Q: What is the target?

A: It is a cupin domain-containing protein from Halobacteria, or possibly one domain of it.

Q: Here is the target sequence: MTLGAPERPMEPPERLAVGDWDDPVNVEQAYDGIERRVLCTDGEVMMVHYTVEESAVFPEHEHDETRQTVYVVKGAVELFGDYQRRLEAGDSFLVGPGVRHGVRGAVEHTELVDTFSPPIEEYAEK

And here is the starting design, a helical minibinder: QLTAEEAIDRFFEVAAERRERGPDDPEVKRKVEEIRRLLQEAAETTENEQMREVALSLVRSAQ

Where do they meet?

A: The binder's first and third helices face target strands and loops that include Val57, Glu60, the stretch from Glu78 to Arg86, and Arg104. All structures and outcomes here come from computation, not from measurements of binding.

Q: What happens with leucine in place of the binder's Glu5 and tyrosine in place of Phe11?

A: The variant is predicted to bind worse, so the starting design remains the parent. Glu5 only grazes the target's Ser55 and Arg104, while Phe11 rests against its Gln84. The variant cannot be placed reliably on the target, and neither mutation can be singled out.

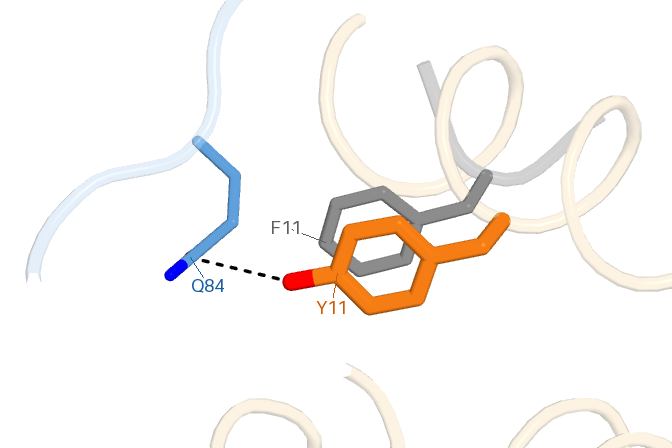
Tyrosine in place of Phe11 near Gln84, with the old side chain gray, the new one orange and target residues blue. The close-ups each come from a single predicted structure, whose polar contacts are dashed; the text counts only contacts that most of the models share.

Q: And methionine in place of Val54, with isoleucine in place of Val59?

A: Predicted binding improves, and both mutations carry forward. Val54 lies against the target's Val57 and Phe80, whereas the longer methionine spans Phe80 and Arg104. The binder's Ser57 also gains contact with Phe80, though Met51 loses Arg104. Position 59 stays off the interface, making methionine the likelier cause, but the pair is not separated.

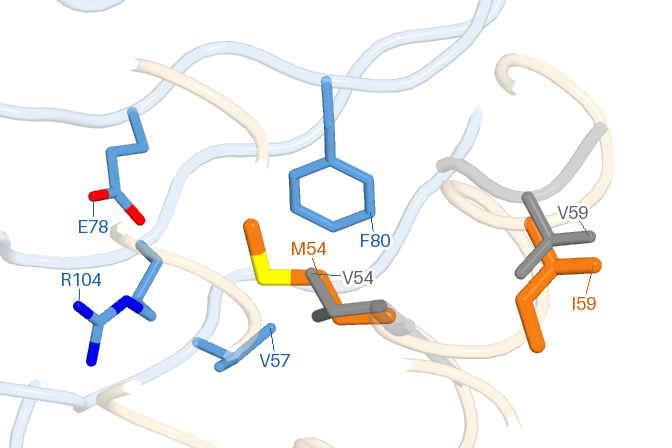
Methionine in place of Val54 and isoleucine in place of Val59, with target Val57, Glu78, Phe80 and Arg104.

Q: What about tyrosine in place of Arg19?

A: This one is expected to bind worse. Despite the like charge of the target's Arg85 nearby, Arg19 hydrogen-bonds to the backbone of target Gln84. Tyrosine finds no lasting contact, and the binder's Phe12 loses Leu79. Arginine's flexible reach may suit this position better than a rigid ring.

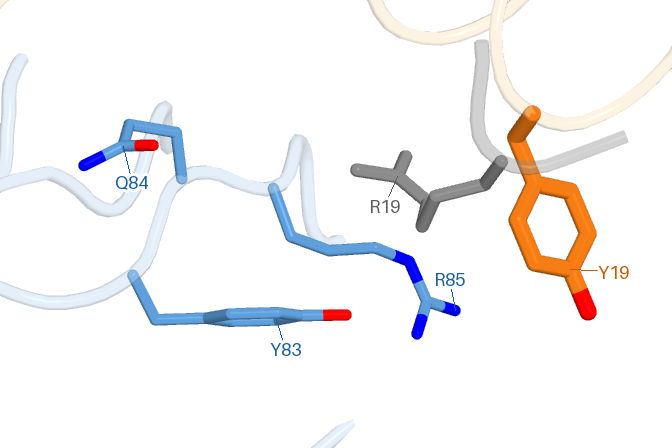
Tyrosine in place of Arg19, with target Tyr83, Gln84 and Arg85.

Q: How does tyrosine in place of Phe12 fare?

A: Far worse than the parent in predicted binding. Phe12 nestles among the target's Glu78, Leu79, Gln84 and Arg85. Tyrosine adds just a hydroxyl, yet the variant has no dependable modelled position, so contacts cannot explain the drop.

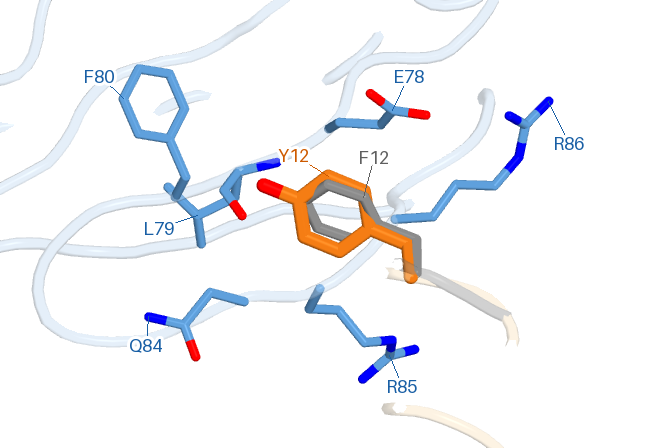
Tyrosine in place of Phe12, overlaid on the parent's pose, with target Glu78, Leu79, Phe80 and Gln84 to Arg86.

Q: And tyrosine in place of Leu58?

A: Predicted binding falls sharply. Leu58 just brushes the target's Phe80 and Gln84, and with tyrosine the binder's placement becomes uncertain. A large ring may not fit there, though that is an inference.

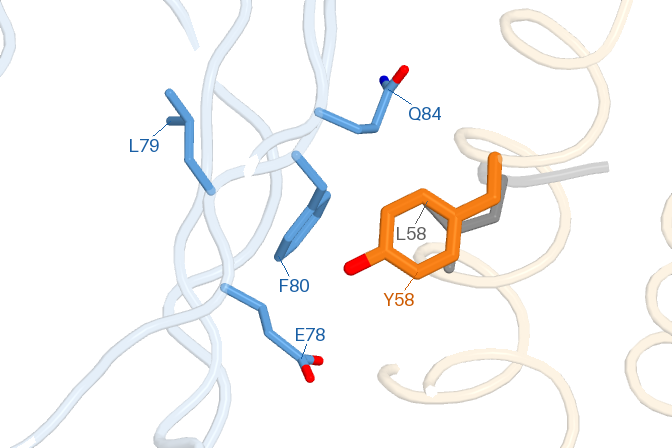
Tyrosine in place of Leu58, with target Glu78, Leu79, Phe80 and Gln84.

Q: What of arginine in place of Thr45, with methionine in place of Gln50?

A: The variant is predicted to bind better and becomes the parent. Gln50 meets only the target's Val57, while methionine also covers Tyr31 and Pro59, a hydrophobic patch that plausibly suits a nonpolar chain. Neither residue at position 45 keeps contact with the target, but arginine's contribution cannot be excluded.

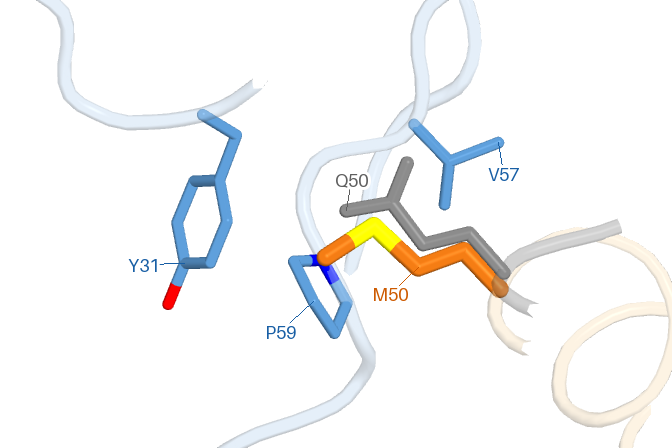
Methionine in place of Gln50, with target Tyr31, Val57 and Pro59.

Q: What does isoleucine in place of Leu58 do?

A: It improves predicted binding and is kept. Like leucine, it only skims the target's Phe80 and Gln84. Elsewhere, binder Phe12 gains Arg86 and Met51 regains Arg104, while Ile8 leaves Arg104, Arg19 loses its hydrogen bond and Ser61 packs less against Gln84. The different branching may reseat the helices, but these mixed changes give no clear explanation.

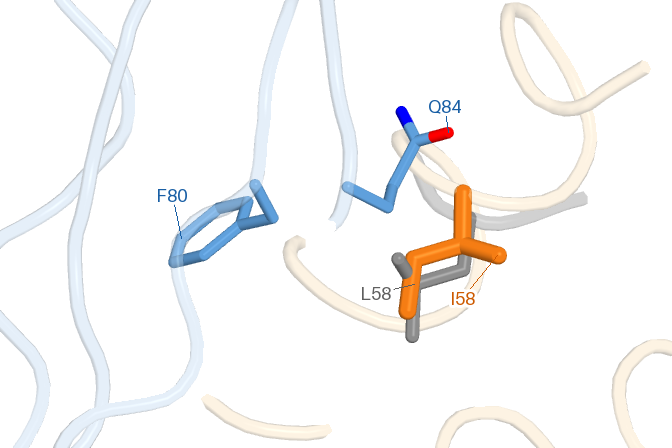
Isoleucine in place of Leu58, with target Phe80 and Gln84.

Q: And leucine in place of Met51?

A: Better binding is predicted, making this the new parent. Methionine leans on the target's Arg104, whereas leucine only lightly meets Ser55, Val57 and Arg104. The contacts do not account for the gain, although leucine is less flexible and favors helices.

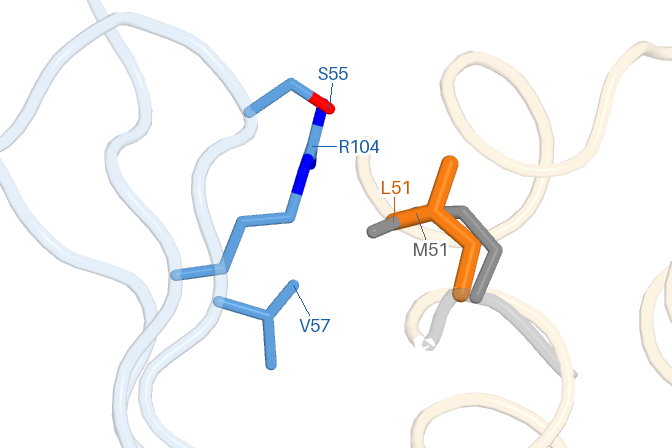
Leucine in place of Met51, with target Ser55, Val57 and Arg104.

Q: What happens with leucines in place of both Asp9 and Met54?

A: The variant is predicted to bind much worse. In the parent, Asp9 forms a salt bridge with the target's Arg104, despite lying near Glu78, and Met54 lies across Phe80 and Arg104. Leucine lacks the former's charge and the latter's reach. No reliable complex emerges, and either mutation could be responsible.

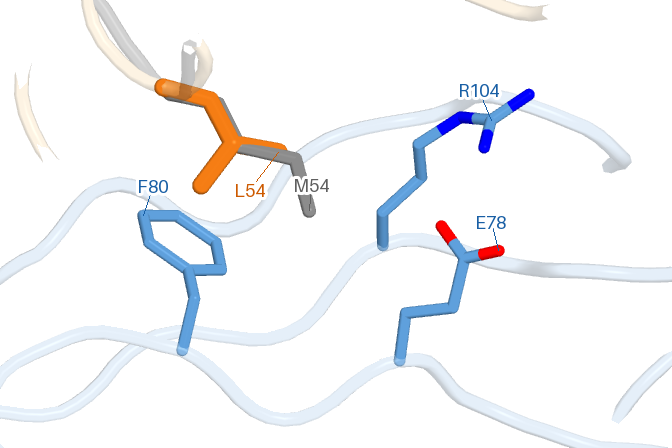
Leucine in place of Met54, overlaid on the parent's pose, with target Glu78, Phe80 and Arg104.

Q: How about lysine in place of Ser57?

A: It brings a large loss in predicted binding. Serine hydrogen-bonds to the target's Glu60 and sits against Phe80. Lysine forms a salt bridge with Glu60, but gives up Phe80 and comes near the target's positive Arg100. The lost packing and the repulsion probably outweigh the new charge pair.

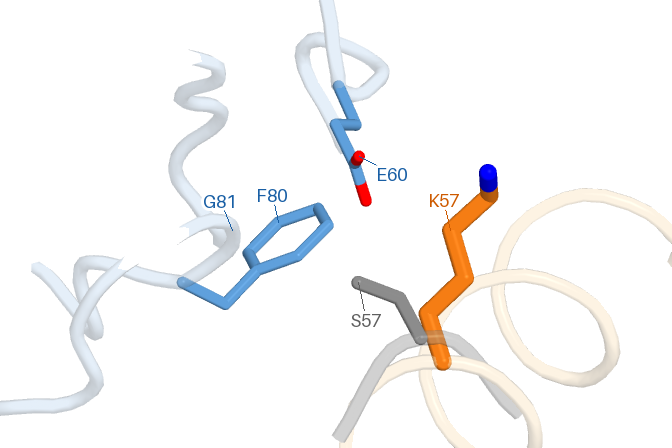
Lysine in place of Ser57, with target Glu60, Phe80 and Gly81.

Q: And tyrosine in place of Phe12, now on the current parent?

A: Predicted binding is essentially unchanged, and phenylalanine stays. Tyrosine keeps the ring's contacts with target Glu78, Leu79, Gln84, Arg85 and Arg86, and adds a hydrogen bond to the Leu79 backbone, with no evident benefit. Since this mutation fares badly on the earlier parent, its effect apparently depends on the rest of the binder.

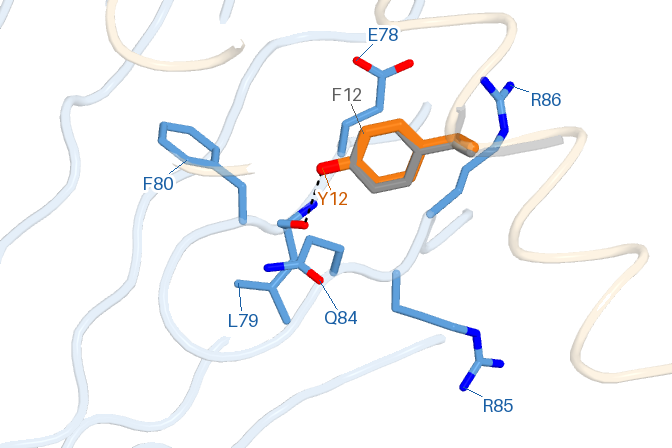
Tyrosine in place of Phe12, with target Glu78, Leu79, Phe80 and Gln84 to Arg86.

Q: What about tyrosine in place of Asp9?

A: Binding is expected to be far weaker. The salt bridge to the target's Arg104 disappears, and tyrosine merely grazes Glu78 and Arg86. The binder's Ser61 also loses its hydrogen bond to Gln84. This single mutation suggests that pairing with Arg104 is worth the like charge of nearby Glu78.

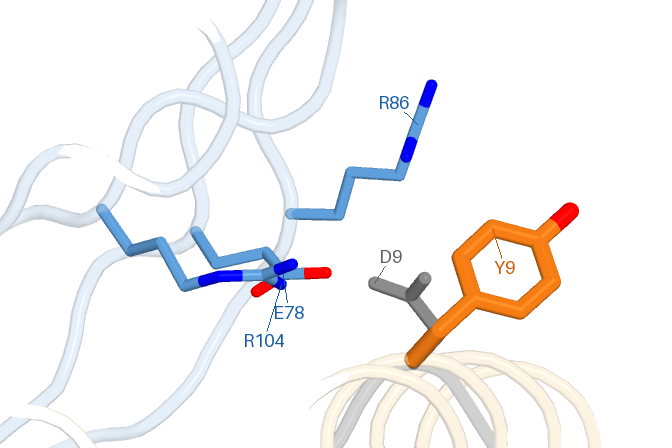
Tyrosine in place of Asp9, with target Glu78, Arg86 and Arg104.

Q: And asparagine in place of Arg60, with leucine in place of Ser61?

A: Together they lower predicted binding. Arg60 forms a salt bridge with the target's Glu60, while asparagine holds no contact. Ser61 hydrogen-bonds to target Gln84 and the Gly81 backbone, while leucine simply rests on Gln84. Binder Arg19 regains its hydrogen bond, and Ile58 replaces Ser57 against Phe80. The lost polar links probably matter more, though their shares are unknown.

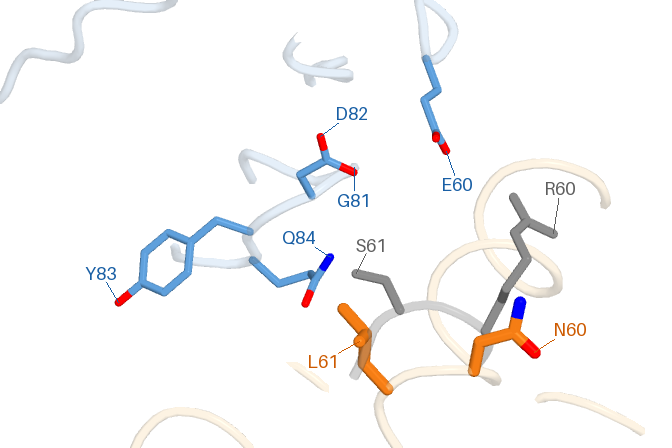
Leucine in place of Ser61 and asparagine in place of Arg60, with target Glu60 and Gly81 to Gln84.

Q: What of glutamine in place of Glu5, with tyrosine in place of Ser61?

A: The variant is predicted to bind worse. Glu5 lies against the target's Arg104, whereas neutral glutamine only skims it and Ser55. Tyrosine forfeits serine's hydrogen bonds for faint contact with target Glu60, Gly81 and Gln84. That loop may prefer a small polar partner, but either mutation could contribute.

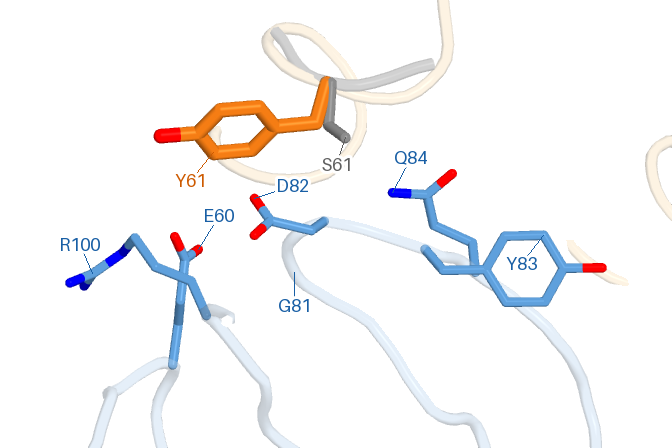
Tyrosine in place of Ser61, with target Glu60, Gly81 to Gln84, and Arg100.

Q: How does tyrosine in place of Met54 fare?

A: Much worse, by prediction. It keeps methionine's partners, target Phe80 and Arg104, adds Val57 and Glu78, and hydrogen-bonds to Glu78. Binder Ile58 gains Phe80 and Arg19 regains its hydrogen bond. However, Phe12 loses Leu79, and the Arg104 salt bridge passes from Asp9 to Glu5, which loses its packing there. The bulky ring seems to disturb its neighbors more than it helps.

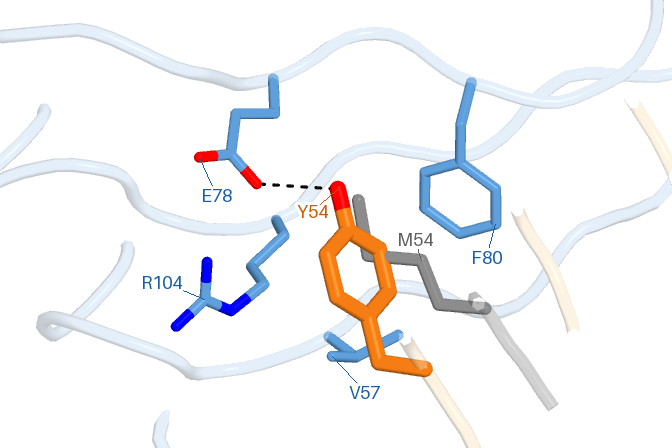
Tyrosine in place of Met54, with target Val57, Glu78, Phe80 and Arg104.

Q: And lysine in place of Leu51?

A: Predicted binding drops steeply. Leucine's light contact with target Ser55, Val57 and Arg104 gives way to lysine lying against Ser55 alone. Binder Glu5 loses Arg104, and Phe12 loses Leu79. A positive charge is plausibly unwelcome near Arg104, where nonpolar methionine and leucine are both accommodated.

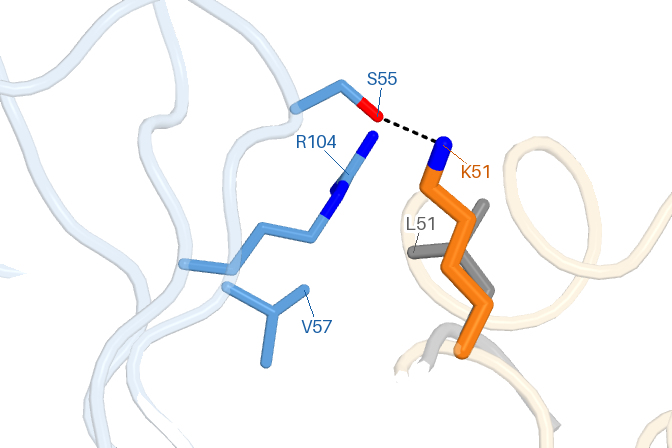
Lysine in place of Leu51, with target Ser55, Val57 and Arg104.

Q: Which design is best overall?

A: The one carrying Arg45, Met50, Leu51, Met54, Ile58 and Ile59. Its modelled interface is confident, and it is predicted to bind far better than the starting design.

Its sequence is: QLTAEEAIDRFFEVAAERRERGPDDPEVKRKVEEIRRLLQEAAERTENEMLREMALSIIRSAQ

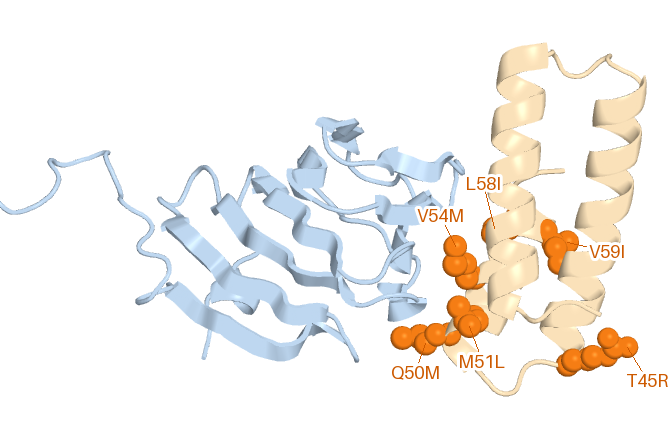
The final complex, with the target pale blue, the binder pale orange and side chains that differ from the start as orange spheres.

Q: What does this target want from a binder?

A: The predictions favor an aromatic ring at binder position 12 along the target's Glu78 to Arg86 stretch, with phenylalanine the safer choice, and Phe11 against Gln84. They favor flexible nonpolar chains at positions 50 and 54, covering the target's Tyr31, Val57, Pro59, Phe80 and Arg104, although both methionines arrive with other mutations. Branched nonpolar residues suit positions 51 and 58, despite little direct contact.

Around these, the predictions favor acidic Asp9 and Glu5 beside the target's Arg104, Arg60 paired with its Glu60, and arginine retained at position 19. Small serines at 57 and 61 hydrogen-bond to the target's loops. The choices to avoid are tyrosine at 9, 19, 54 or 58, lysine at 51 or 57, and probably bulk at 61. A new hydrogen bond or salt bridge is not enough to improve predicted binding when existing contacts suffer.